Minibinder mutations against a DUF1659 domain-containing protein from Eubacteriales

Target sequence: MSVEAIKYDSDLVLKVQTGTDPGTVEPVVKLRRYTRVKPEATHEAVHAVGEAIAGLQVHPLVEITRQDDLRLEAG

Starting binder: SNNLGDNMTPEESLERLEFLVRFISQGEDDFGERLEELREKVRDLVEKKASLEEVKRVASEFSSKYPIFEDILEKFVLIVERAQ

A model of the two together, with the target as the first chain:
């Protein structure tokens, strides 16, 4: 294979529940985006940071997401 | 399970915040600088054992300036309140 994926940026996104919609009874959620996560960080490390942040704030954690930007390069 | 029920101390809150600072890339955007500022404010409050009233005032002022941190600062106020 002569094409490589180079990760050049990463965001950590926490989805937290801030309430419940009284009309639909669905969770009301908010996204908190933490930019410029080191691209070389492992998924395990990023997840651990997400858990640490969740413990530092009042809202229940719903989900941790990592969003990576990749550049494709031919060799 | 639910980590919102633990009895974290103000010192433990500072430790977690310092961990986050080391992980986020420094100096490339406003978020990194604001996070460093948050860490400095929290460190000062913890080290001088600031009163709950001072902690609430600083938290309110900083949350107004940087809304992205309001949830963290709300939790920190609760942590300090429980420790009093």
């Amino acid at each position: 294979m002569s094409v490589e994926a180079i990760k050049y940026d990463s965001d950590l996104v926490l989805k937290v529940q801030t309430g419940t919609d009284p009309g639909t009874v669905e969770p009301v959620v908010k996204l908190r985006r933490y930019t410029r996560v080191k691209p070389e960080a492992t998924h395990e490390a990023v997840h651990a940071v997400g858990e640490a942040i969740a413990g530092l704030q009042v809202h229940p954690l719903v989900e941790i997401t990592r969003q990576d930007d990749l550049r494709l390069e031919a060799g | 399970s639910n980590n919102l029920g633990d009895n974290m101390t103000p010192e433990e809150s500072l430790e977690r915040l310092e961990f986050l600072v080391r992980f986020i890339s420094q100096g490339e955007d406003d978020f990194g600088e604001r996070l460093e500022e948050l860490r400095e404010k929290v460190r000062d409050l913890v080290e001088k054992k600031a009163s709950l009233e001072e902690v609430k005032r600083v938290a309110s002022e900083f949350s107004s300036k940087y809304p992205i941190f309001e949830d963290i600062l709300e939790k920190f106020v609760l942590i300090v309140e429980r420790a009093q």

All structures and binding effects here were computed, and would need confirming by experiment.

1. With R16T+D71K present, the binder's hold was predicted to loosen relative to the starting design, which remained the template. Binder R16, in helix 1, had rested on target L56. Binder D71, in helix 4, had formed salt bridges with target K30 and R32 and a hydrogen bond with H59. The variant could not be placed reliably. A lysine facing those basic residues was probably repelled, although neither mutation was tested alone.

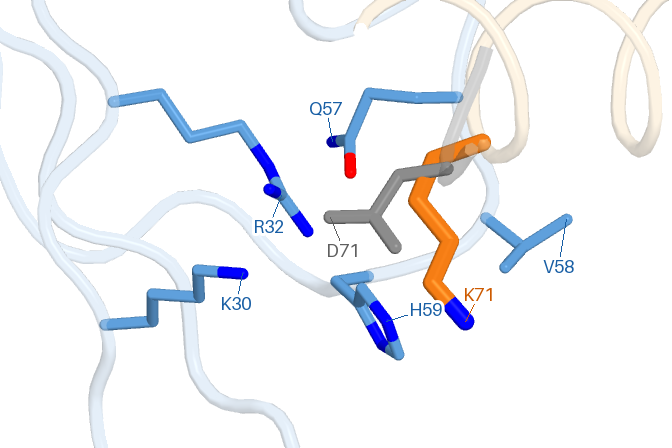
D71K beside target K30, R32 and H59, with the old side chain gray, the new one orange and target residues blue. In every panel, a dashed line is a polar contact in that particular model; the discussion ignores those that don't recur across predictions.

2. For L4I+E28K, predicted binding was level with the template. Binder loop position 4 made no lasting contact in either form. E28K removed a salt bridge to target R36, and binder S25 also lost its hydrogen bonds to that residue, suggesting that these loop contacts contributed little.

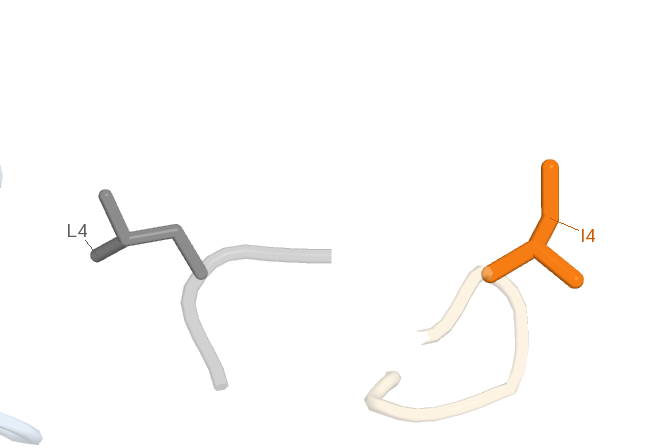
L4I, with the old binder laid onto the new pose and no target residue near enough to draw.

3. Carrying F19Q+E70Y, the binder was expected to bind less readily. Its F19 had lain against target V49, and its E70 had paired with target R32. No dependable model of the complex emerged, so the cost may have come from losing hydrophobic surface, negative charge or both.

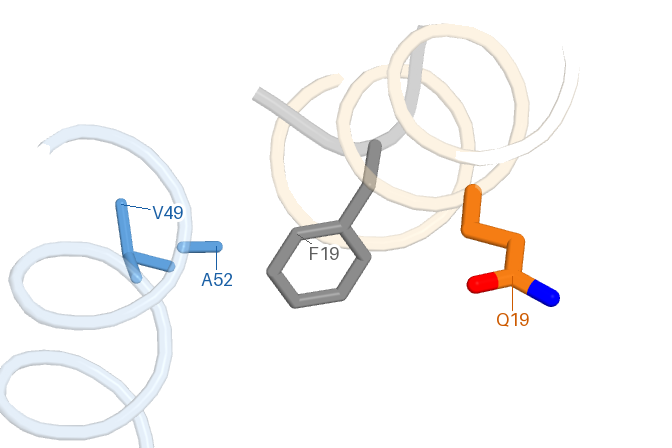
F19Q with target V49 and A52.

4. With I24A+I72A, the binder appeared to bind far less tightly in the prediction. Binder I24 had only grazed target T35, R36 and V37, while binder I72 had sat against target L56. Trimming both to alanine may have left gaps at the interface or within the binder's fold, but the variant's placement was too uncertain to tell.

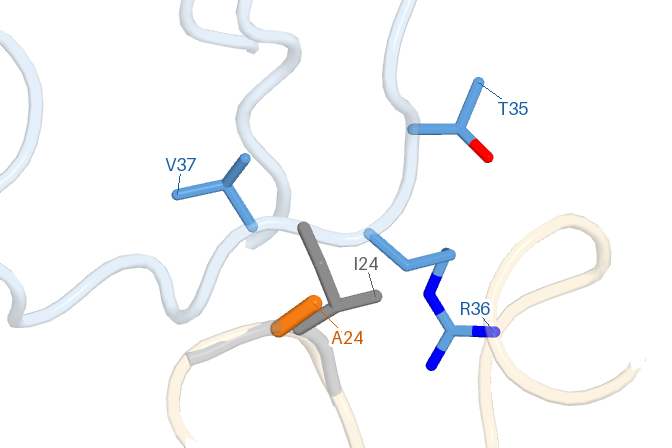
I24A with target T35, R36 and V37, the variant laid onto the earlier design's pose.

5. With N3S in place, the binder's hold was predicted to stay the same. Neither asparagine nor serine engaged the target consistently from this loop, so the exchange of small polar side chains had no evident contact to alter.

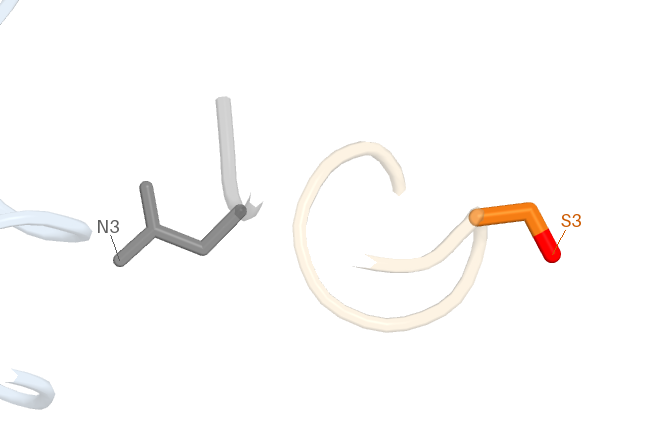
N3S, with the old binder superimposed on the new pose and no target residue in range.

6. Computed binding for R22W matched the template's. Binder R22 had brushed target K38, and the tryptophan found no stable partner. The binder shifted: its L20 and I24 replaced F19 against target V49, and its D71 gained a backbone hydrogen bond to target V58, while its S25 lost those to target R36. These gains and losses may have cancelled.

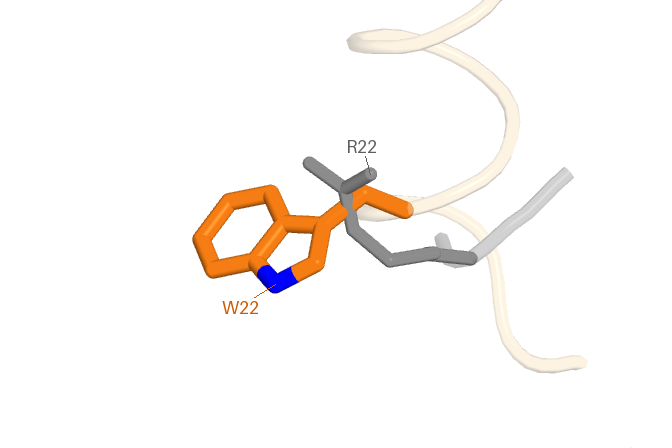
R22W, with no target residue close enough to show.

7. Given F31Y+K75H, the binder was predicted to bind less readily. Binder F31 had leaned on target Y34. Binder K75 had hydrogen-bonded to the backbone of target G55 and lain along L56, Q57 and V58. Histidine may be too short to do the same, or the added tyrosine hydroxyl may fit poorly, but the new contacts could not be established.

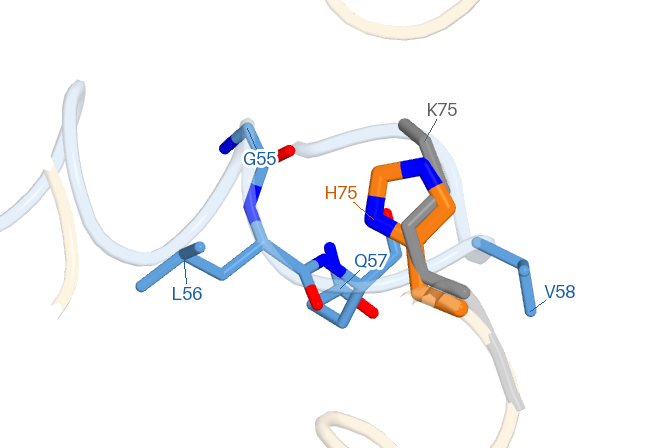
K75H with target G55, L56, Q57 and V58.

8. With E28N+K75R, the modelled binder appeared to bind just as tightly. Its salt bridge from position 28 to target R36 again disappeared. Binder R75 kept the lysine's contacts and added a hydrogen bond to the backbone of target Q57, consistent with this target loop accepting a long, positively charged donor.

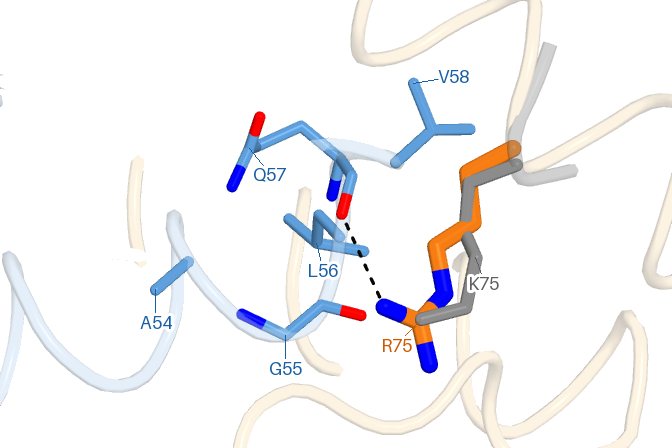
K75R with the target stretch from A54 to V58.

9. With I24L present, the binder's grip was expected to hold steady. The light contact at position 24 moved from target T35, R36 and V37 to the hydrophobic V49 and I53. Binder L20 reached target L56, and binder D71 gained a backbone hydrogen bond to target V58, perhaps offsetting the separation of binder S25 from target R36.

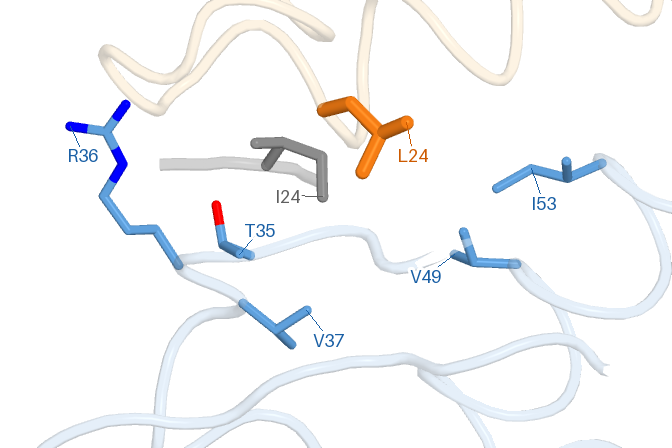
I24L with target T35, R36, V37, V49 and I53.

10. For E74F+K75W, the computed result was a loss of binding relative to the template. Binder E74 had contacted target V58, next to where binder K75 met the target's G55 backbone. The variant had no trustworthy placement. Rigid aromatic rings plausibly suited this edge less well than flexible, charged chains, though either mutation could have been responsible.

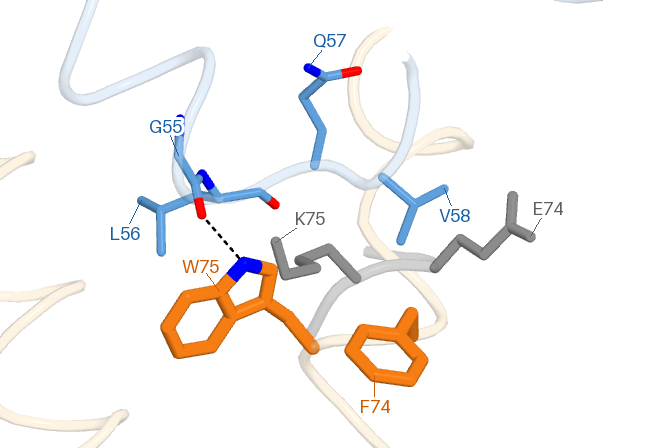
E74F+K75W with target G55, L56, Q57 and V58.

11. Bearing L20Y+D29R, the binder was predicted to engage the target less readily. Its L20 had rested against target I53, and its D29 had hydrogen-bonded to target T35. Tyrosine might crowd the hydrophobic patch, and arginine might be repelled by nearby target R36, but the modelled arrangement was too doubtful to confirm either.

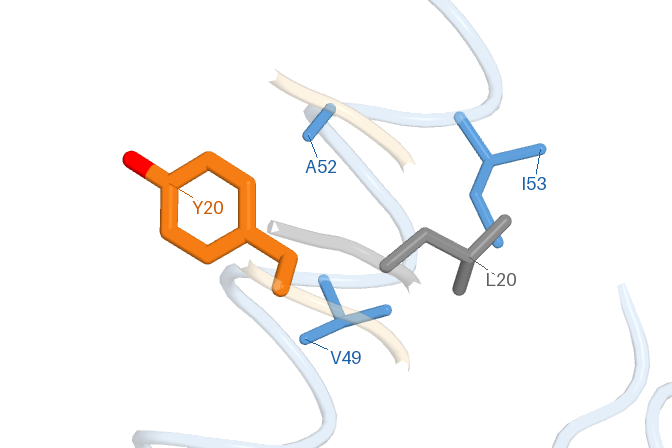
L20Y with target V49, A52 and I53.

12. With S25A, the binder appeared to bind equally tightly in the model. Position 25 lost its hydrogen bonds to target R36. Meanwhile binder L20 met target L56, binder I24 met target V49, and binder Q26 hydrogen-bonded to target K38. The serine seemed dispensable, perhaps because its neighbours could compensate.

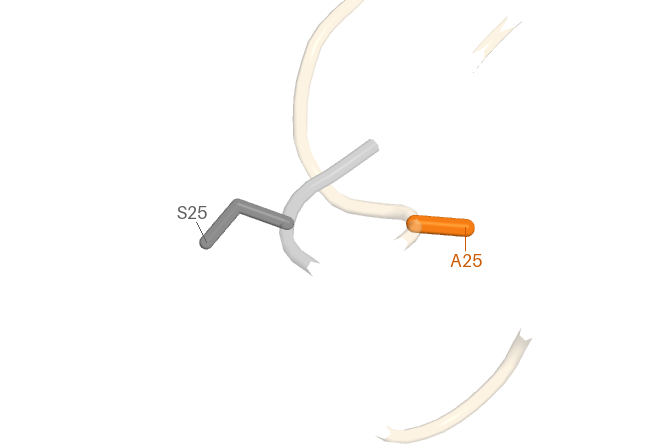
S25A, with the old binder laid onto the new pose and no target residue near enough to show.

13. With N3H+E70D in place, the predicted hold was unchanged. Binder position 3 still had no regular partner, and binder D70 kept the salt bridge to target R32. This suggested that the length of the acidic side chain mattered little.

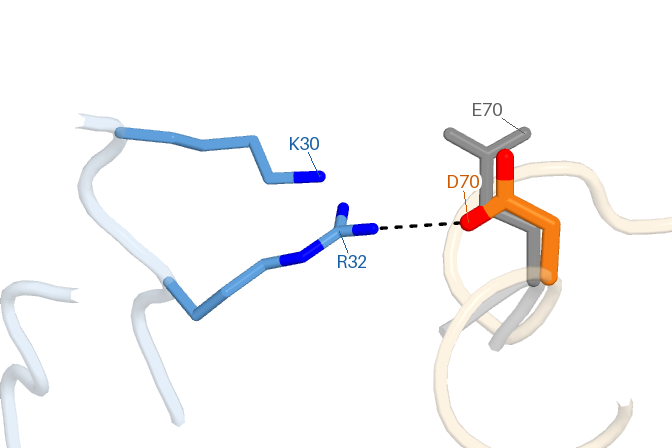
E70D with target K30 and R32.

14. Modelled binding for M8Y was on a par with the template, which was still the starting design. Binder M8 had skimmed target G55 and L56, whereas tyrosine hydrogen-bonded to the G55 backbone. The binder moved, bringing its L20 onto target L56. Possibly offsetting these gains, binder F19 and F23 left target V49 and A45, respectively, and binder S25 lost a backbone bond to target R36.

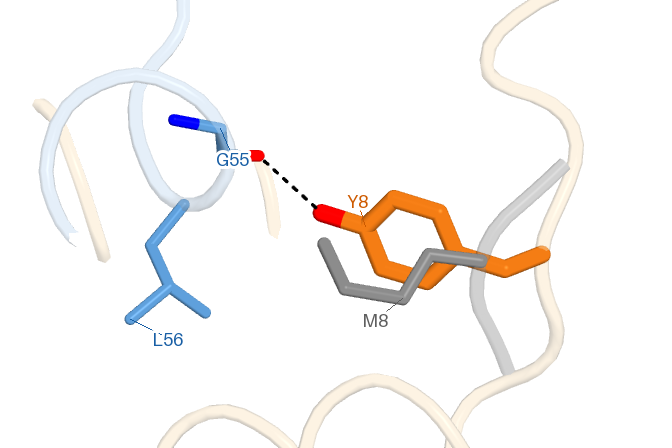
M8Y with target G55 and L56.

15. Carrying L17A, the binder was predicted to bind far more readily, and this variant became the template. Binder L17, in helix 1, had made only glancing contact with target L56, but alanine settled against it as the binder repositioned. Binder L14 also reached target L56, binder V21 met target I53, and binder F23 gained a backbone hydrogen bond to target K38. Binder R16, F19 and L20 gave up their contacts with target L56, V49 and I53, respectively. The smaller side chain probably let helix 1 seat more favorably.

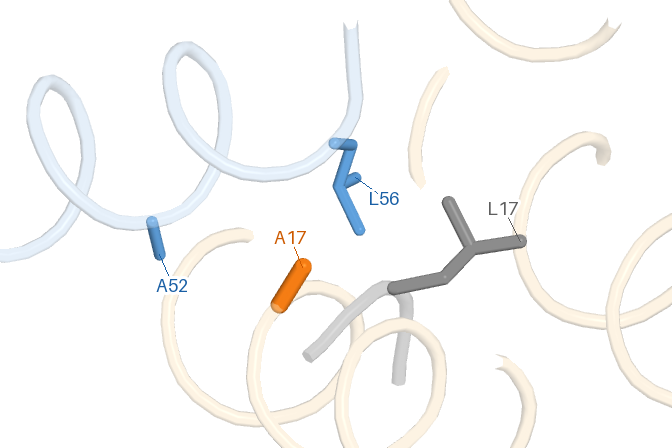
L17A with target A52 and L56.

16. With P10F+S13K added to the L17A template, the binder appeared to bind more tightly in the prediction, and both mutations were kept. Binder P10 had made no persistent contact, and S13 had scarcely reached target L56. Both new side chains lay against that leucine, while binder A17 left it and binder V21 left target I53. The phenyl ring and the lysine's hydrocarbon stem may have covered target L56 more fully, but this step did not separate their contributions.

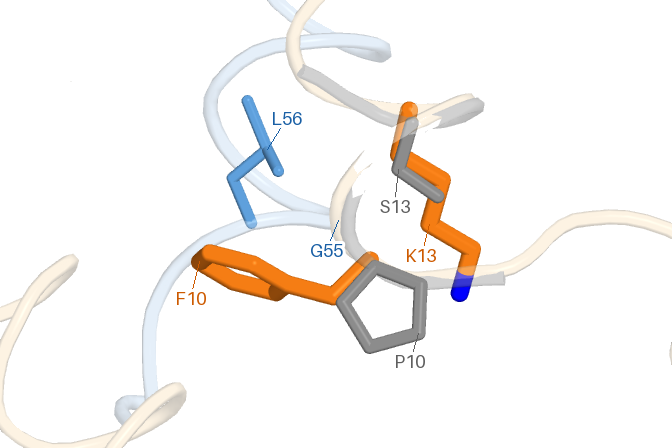
P10F+S13K with target G55 and L56.

The best design overall was P10F+S13K+L17A, with a confidently modelled interface and far better predicted binding than the start.

Final binder: SNNLGDNMTFEEKLERAEFLVRFISQGEDDFGERLEELREKVRDLVEKKASLEEVKRVASEFSSKYPIFEDILEKFVLIVERAQ

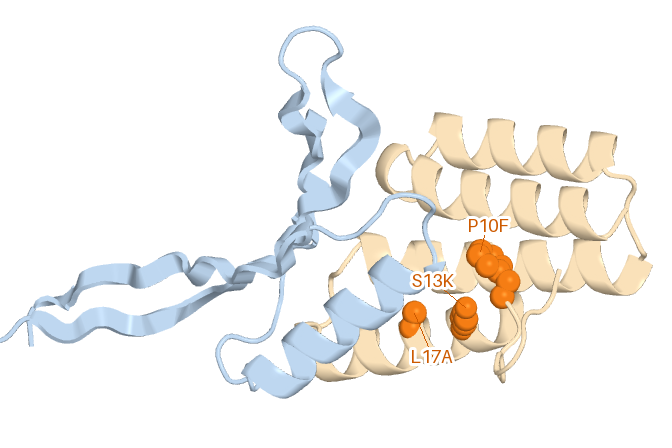
The whole final complex, with the target pale blue, the binder pale orange and the side chains changed by P10F+S13K+L17A as orange spheres.

The predictions favored nonpolar cover for target L56, supplied by binder F10, L14, I72 and the stem of K13, together with a small residue at binder position 17. Further along helix 1, binder F23 and I24 offered bulky hydrophobic side chains: F23 met target A45, I24 lay among target V37, A41, A45, V46 and V49, and both made backbone hydrogen bonds to target K38. Binder F31 and I68 covered target Y34, while the polar Q26 bonded to target D9, R36 and V37.

On helix 4, the predictions favored acidic residues at 70 and 71 facing the target's K30 and R32 patch, and lysine or arginine at 75 reaching the target's G55 backbone. Binder positions 3, 4, 8, 22, 25 and 28 tolerated the substitutions tried without benefit. Every predicted loss came from paired mutations, so the changes to avoid remained inferences: removing the negative charge at binder 70 or 71, shrinking 24 and 72 together, placing rings at 74 and 75, and combinations that added polar groups at 19, 20 or 31.